# Side-chain swaps in an antibody Fv against dihydroorotate dehydrogenase

The target was dihydroorotate dehydrogenase from Bacillota: MSVFVVGGDRIQTIKENLKEMGFNKISHVTGRRTRHRKIQVPTNTDLVLILTDYVGHTVVESIKEQSKSQNTRIVYSRRAWTSIEKTLKNTIGEN

The starting Fv, numbered sequentially along its heavy (H:) and light (L:) chains, was: VH: QVQLVQSGAEVKKPGASVKVSCKAFGYILRYSLIHWVRQAPGQGLEWVGWIYRKFGQTNYAQKFQGRVTMTRDTSISTAYMELSRLRSDDTAVYYCARSELYPLYLGIWGQGTMVTVSS VL: DIQMTQSPSSVSASVGDRVTIACRASESVGDKLNWYQQRPGKAPQLLIYAASTLQSGVPSRFSGSGSGTDFTLTINSLQPEDFATYYCQQSASRSWTFGGGTKLEIK

A model of the two together, with the target as the first chain:
Amino acid sequence: MSVFVVGGDRIQTIKENLKEMGFNKISHVTGRRTRHRKIQVPTNTDLVLILTDYVGHTVVESIKEQSKSQNTRIVYSRRAWTSIEKTLKNTIGEN
Amino acid sequence: QVQLVQSGAEVKKPGASVKVSCKAFGYILRYSLIHWVRQAPGQGLEWVGWIYRKFGQTNYAQKFQGRVTMTRDTSISTAYMELSRLRSDDTAVYYCARSELYPLYLGIWGQGTMVTVSS
Amino acid sequence: DIQMTQSPSSVSASVGDRVTIACRASESVGDKLNWYQQRPGKAPQLLIYAASTLQSGVPSRFSGSGSGTDFTLTINSLQPEDFATYYCQQSASRSWTFGGGTKLEIK
């Protein structure tokens, strides 16, 4: 079970809590460094979590296109863990 | 390794209630669903519902709405299923099983608890 | 609820045979289809998830295929320990449902 987190600078607390949810592979990019690197959604990603307060519009659109082609679920949340938890809680049993 | 150990067999009369326990041993994720699945003798598997361990949120199969209550006690890593107004066709083995929030499948099962309802 | 229909309800086969079990959903479940094996007197065990992904430790003679509404479990080169009942199960909706099961008897 893997999650790709896009946005935020320091997400250690978010990573720890995601591990508690059963995500044993967690990848992260800040979503702001696009000039010399293109952000790529890793293959075999089960979930993409976009931290909306920290990600540029162009980066979001690139991730949407890649996730559609990989058939990967995207969820959007503010950085606060309580917001992330509510977003993920609302998807329980919806697949 | 995670292991689910259930309470022992129960014999009940029609109209009574039964409460089955499911205790987790080993590491269990805070964000786990505990499902209950039953199997009448010689019959197939029937999903009863799940409880979200962290918040106690429940989701029951329509057939059991109003008769089933699922609870948990996180301090002792135990989930419970209570079935009320028992009928003879509630005679079954009741399994607990764990899933993570996403993806959803049942990878870890308890040993089952036989509940017999007879006059 | 999404109804899951398995066929056949039972099958008798010999060691070494290839056995195919079908599962049909009343509406699309995408790839949210799991297969379980239940040996007599035992709890069910997960064989396959996401229609075709083998669970760790499951022998490679088991395979799953399909998507949407029509799914197949195949056992190549049947072994004596494969005597069991097999269930499909959908996790696409909030109300989970199992197929009726297929009992595999070995001659």

All structures were computed, and the effect of each swap was inferred from the predicted interface rather than measured.

## Contacts across the CDR loops

Trial 1 made the swap H:Tyr31His in the starting design, the initial template. This CDR-H1 tyrosine lay against target Glu20, Met21, Trp81 and Glu85, hydrogen bonding to the last two. Here the swap lowered predicted binding. The variant could not be placed reliably, but histidine was probably too short to reach both hydrogen-bond partners.

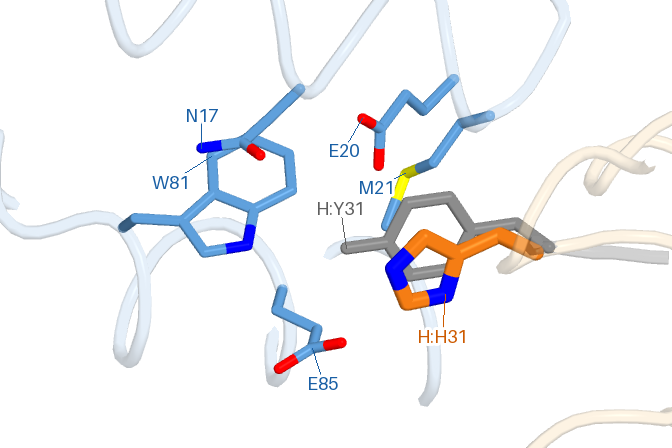
H:Tyr31His is shown with the old side chain in gray, the new one in orange, and target Asn17, Glu20, Met21, Trp81 and Glu85 in blue. Dashes in these pictures mark polar contacts in a single prediction; the description keeps to bonds found in a majority of the models.

Trial 2, H:Glu100Trp, replaced a CDR-H3 glutamate that rested on target Gly22. For this variant, predicted affinity fell relative to the template. No dependable pose emerged, though a bulky indole may have been hard to fit so near the target backbone.

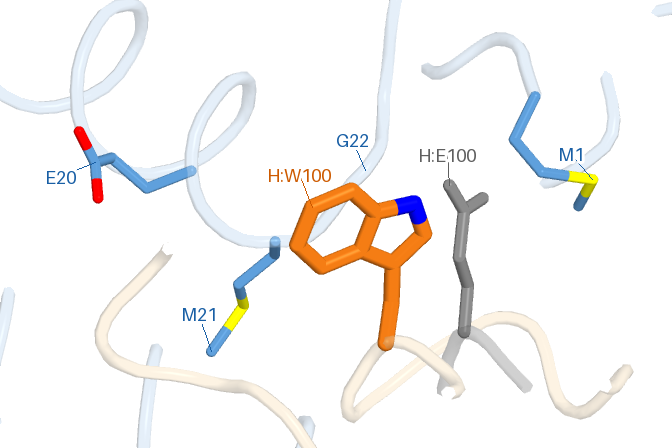
H:Glu100Trp is shown beside target Met1, Glu20, Met21 and Gly22.

Trial 3, L:Ser91His, changed a CDR-L3 serine that grazed target Asn95. Once histidine was introduced, the modelled interaction weakened. The new geometry was uncertain, and the serine's faint contact did not explain the loss.

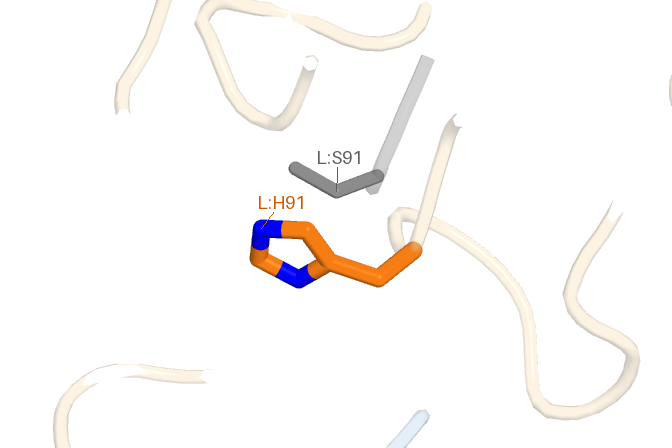
L:Ser91His is shown with no target residue near enough to draw.

Trial 4, H:Phe55Thr, removed a CDR-H2 ring that lay across target Glu85 and Lys89. Here the swap reduced expected binding. Threonine's position was unresolved, but it presumably covered less of the aliphatic stems of those helical residues.

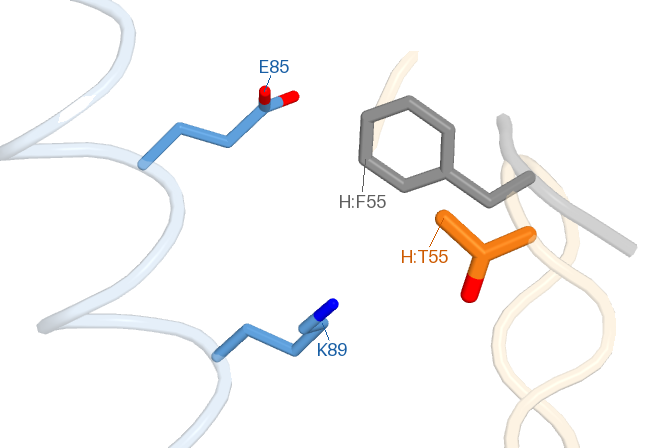
H:Phe55Thr is shown with target Glu85 and Lys89.

Trial 5, H:Gln57His, altered a CDR-H2 residue that only brushed target Lys89. For this variant, computed affinity fell below the template's. With no trustworthy pose and so little original contact, the cause remained unclear.

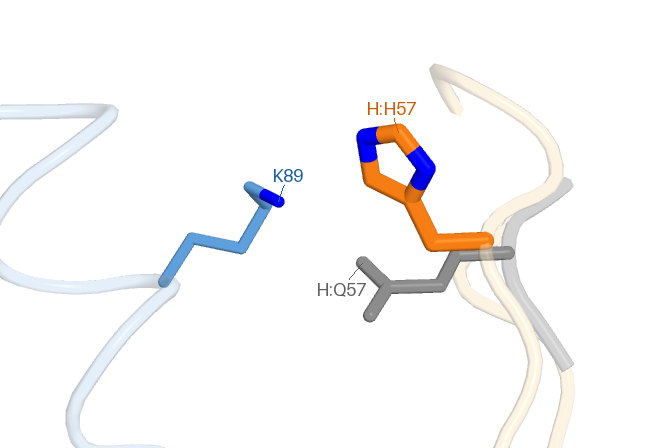
H:Gln57His is shown next to target Lys89.

Trial 6, H:Trp50Ile, exchanged a CDR-H2 tryptophan that pressed against target Ile92. Once isoleucine was in place, the predicted interaction weakened. The binding arrangement was uncertain, but Ile92 may have needed the broad face of the indole.

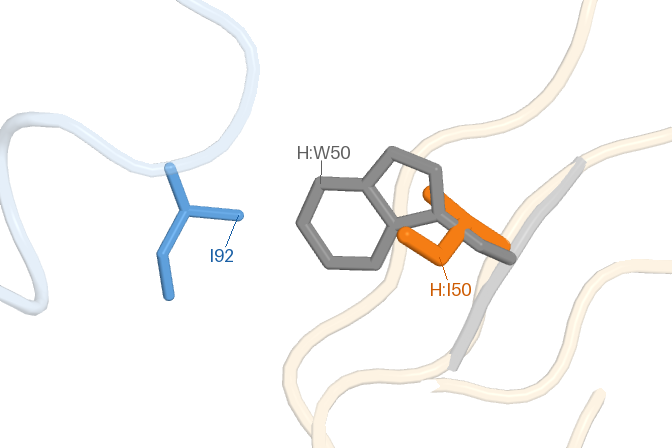
H:Trp50Ile is shown laid onto the template's pose, beside target Ile92.

Trial 7, H:Arg30His, replaced a CDR-H1 arginine that lay against target Glu20 and formed a salt bridge with it. Here the swap lowered predicted binding, so the starting design remained the template. New contacts could not be assigned, but histidine, shorter and mostly neutral, was probably a poorer partner for the carboxylate.

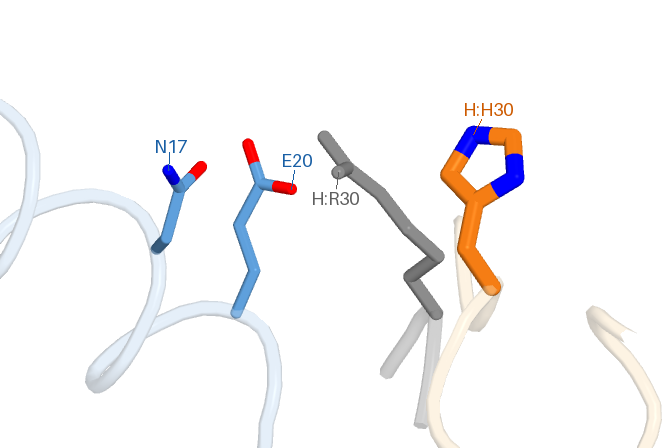
H:Arg30His is shown with target Asn17 and Glu20.

## CDR-H3 and the surface around target Met21

Trial 8, H:Leu101Met, changed a leucine that touched target Met21 and Ile92. For this variant, predicted affinity rose, and it became the template. Methionine kept both contacts, reached target Lys89 and made a backbone-to-backbone hydrogen bond with Met21. Its flexible, unbranched chain probably let the loop settle more closely. Elsewhere, H:Tyr27 met target Glu20 and H:Tyr31 engaged Asn17, while the H:Arg30 salt bridge, the H:Tyr31 bond to Glu85 and the H:Tyr52 contact with Ile92 were lost.

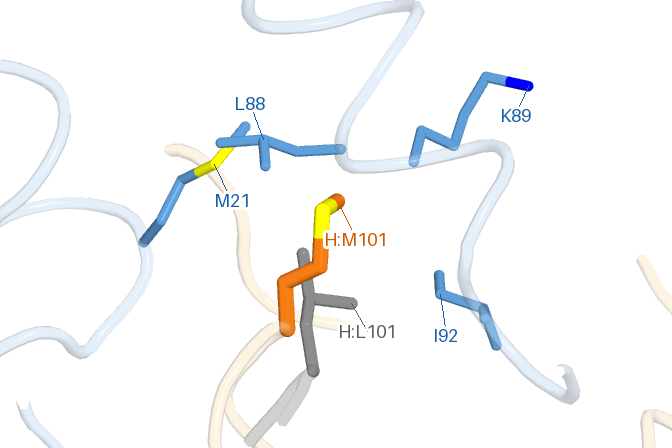
H:Leu101Met is shown among target Met21, Leu88, Lys89 and Ile92.

Trial 9, H:Pro103Gln, replaced a proline that sat against target Met1. Once glutamine was introduced, the modelled interaction strengthened, and the swap joined H:Leu101Met in the template. Glutamine contacted target Gly22, and H:Tyr102 settled onto target Met21. The H:Arg30 salt bridge and the H:Tyr31 bond to target Glu85 returned, while H:Tyr27 left Glu20 and H:Tyr31 lost its bond to Asn17. Removing proline's backbone constraint may have mattered more than glutamine's own contact.

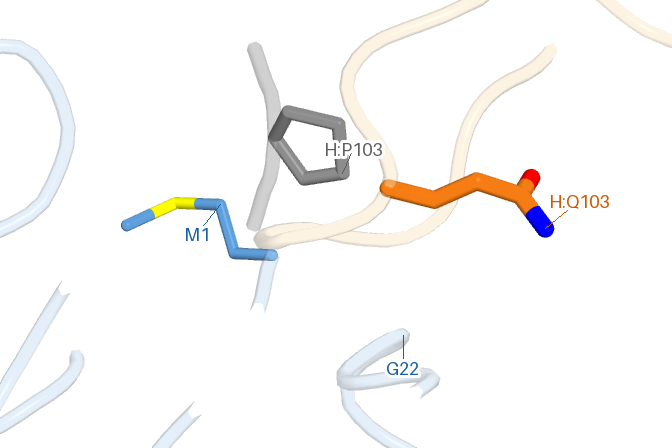
H:Pro103Gln is shown with target Met1 and Gly22.

Trial 10, H:Met101Trp, changed the methionine that now lay against target Lys89 and Ile92 and shared a backbone hydrogen bond with Met21. Here the swap lowered predicted binding sharply. No reliable complex was obtained, and the rigid indole was probably too large for the space.

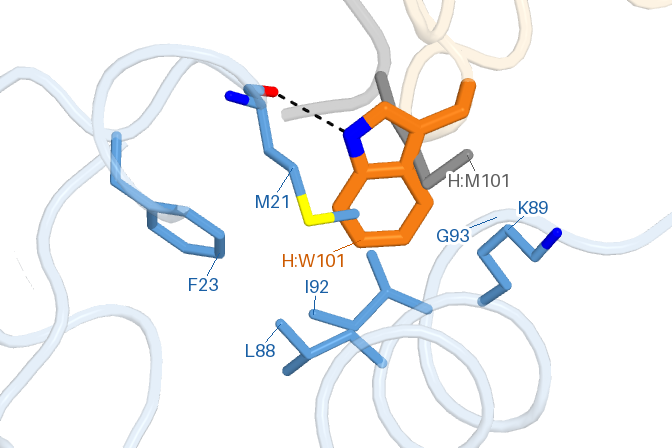
H:Met101Trp is shown among target Met21, Phe23, Leu88, Lys89, Ile92 and Gly93.

Trial 11, H:Met101Phe, put a smaller ring at the same site beside target Met21, Lys89 and Ile92. For this variant, expected affinity fell, though less steeply. Phenylalanine kept methionine's contacts, while H:Tyr102 traded a hydrogen bond to the backbone of target Ile92 for one to Thr91. The contacts alone explained little, but methionine's lead over leucine and both rings suggested a site that favored a slender, adaptable chain.

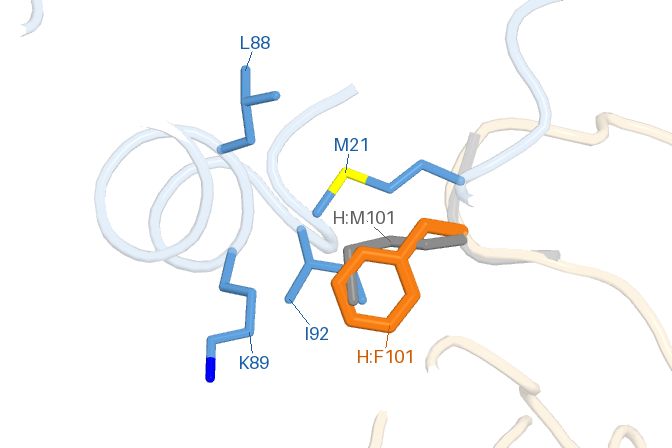
H:Met101Phe is shown with target Met21, Leu88, Lys89 and Ile92.

Trial 12, H:Tyr102Met, replaced a tyrosine that nestled among target Met1, Met21, Phe23 and Leu88 and hydrogen bonded to the backbones of Met21, Leu88 and Ile92. Once methionine was introduced, the predicted interaction persisted almost unaltered, and the template kept tyrosine. Methionine preserved the packing and the Met21 bond and added contacts with target Gly22 and Ile92, but lost the other two bonds. Target Glu85 exchanged its hydrogen bond with H:Tyr31 for one with H:Tyr52 and a salt bridge with H:Lys54. Extra nonpolar contact may have offset the lost hydroxyl.

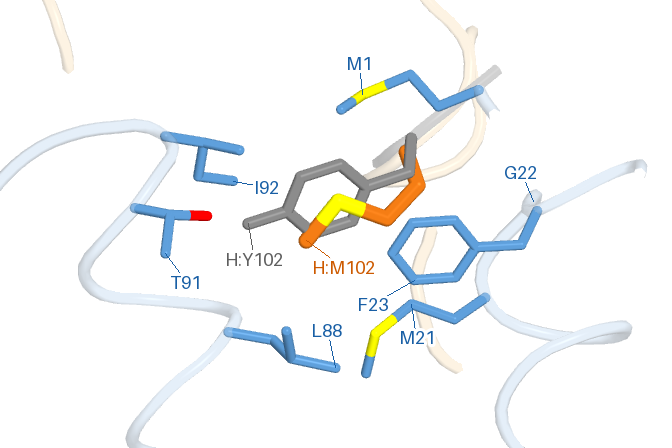
H:Tyr102Met is shown among target Met1, Met21, Gly22, Phe23, Leu88, Thr91 and Ile92.

## CDR-H1 and CDR-H2 along target Trp81 to Ile92

Trial 13, H:Tyr31Val, changed the tyrosine that still touched target Glu20 and Met21 and hydrogen bonded to Trp81 and Glu85. Here the swap greatly reduced predicted binding. The variant's placement was uncertain. Together with the histidine result, this suggested that the site needed tyrosine's reach and terminal hydroxyl, although neither swap separated the two.

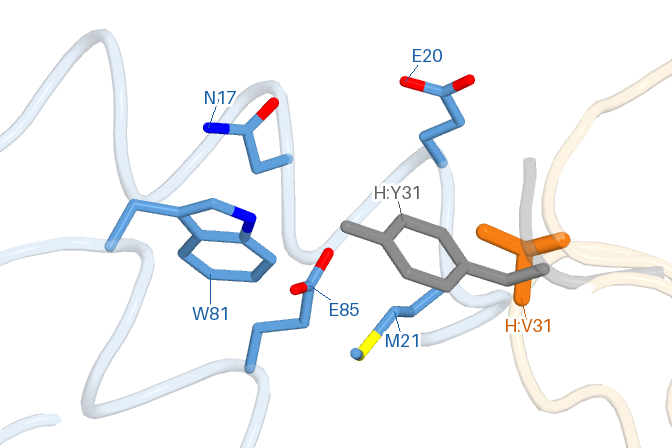
H:Tyr31Val is shown laid onto the template's pose, with target Asn17, Glu20, Met21, Trp81 and Glu85.

Trial 14, H:Tyr52Leu, replaced a CDR-H2 tyrosine that leaned on target Lys89. For this variant, predicted affinity rose greatly, and it became the template. Leucine itself only skimmed target Lys89 and Ile92. However, H:Lys54 gained a salt bridge with target Glu85, H:Phe55 closed onto the same glutamate, and H:Met101 regained its packing with target Met21. H:Tyr102 lost its bond to the Ile92 backbone, and H:Gln103 left Gly22. The smaller side chain probably helped by making room for its neighbors to approach the helix.

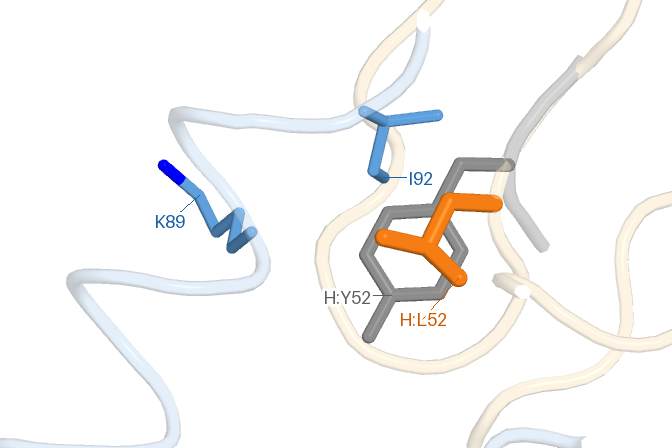
H:Tyr52Leu is shown with target Lys89 and Ile92.

Trial 15 repeated H:Trp50Ile on this template, where the tryptophan still rested against target Ile92. Once the swap was introduced, the modelled interaction weakened, and tryptophan was retained. Isoleucine scarcely reached Ile92. A close approach of like charges between L:Asp31 and target Asp46 disappeared, but that relief apparently did not repay the lost packing.

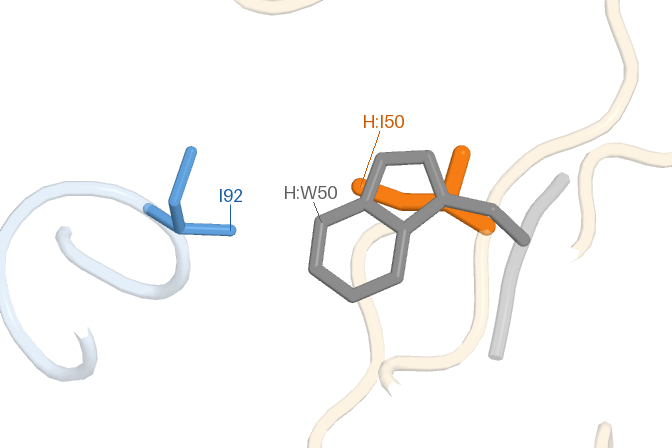
H:Trp50Ile is shown beside target Ile92.

## The interface as a whole

The best design carried H:Tyr52Leu, H:Leu101Met and H:Pro103Gln, had a confidently modelled interface, and ranked far above the start in predicted binding: VH: QVQLVQSGAEVKKPGASVKVSCKAFGYILRYSLIHWVRQAPGQGLEWVGWILRKFGQTNYAQKFQGRVTMTRDTSISTAYMELSRLRSDDTAVYYCARSEMYQLYLGIWGQGTMVTVSS VL: DIQMTQSPSSVSASVGDRVTIACRASESVGDKLNWYQQRPGKAPQLLIYAASTLQSGVPSRFSGSGSGTDFTLTINSLQPEDFATYYCQQSASRSWTFGGGTKLEIK

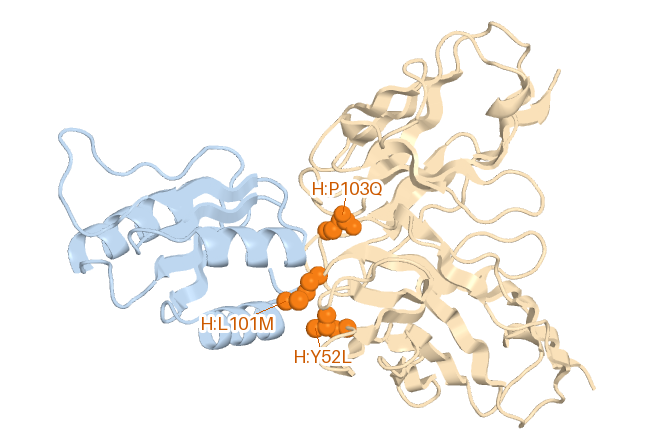
The final complex is shown with the target in pale blue, the binder in pale orange, and the side chains from H:Tyr52Leu, H:Leu101Met and H:Pro103Gln as orange spheres.

The predictions favored a binder that covered the target's nonpolar patch of Met21, Phe23, Leu88 and Ile92 with CDR-H3 and hydrogen bonded to the Met21 backbone. This was best done with flexible methionine at H:101, tyrosine or methionine at H:102, and glutamine in preference to proline at H:103.

Around that patch, they favored tyrosine at H:31 to reach target Trp81 and Glu85, a broad aromatic face at H:50 against Ile92, and another at H:55 over Glu85 and Lys89. Long, positive side chains at H:30 and H:54 paired with target Glu20 and Glu85, although H:54 was never varied. At H:52, leucine was preferred to the larger tyrosine.

The changes to avoid, by these predictions, were smaller side chains at H:31, H:50 or H:55, aromatic rings at H:101, tryptophan at H:100, and histidine at H:30, H:57 or L:91.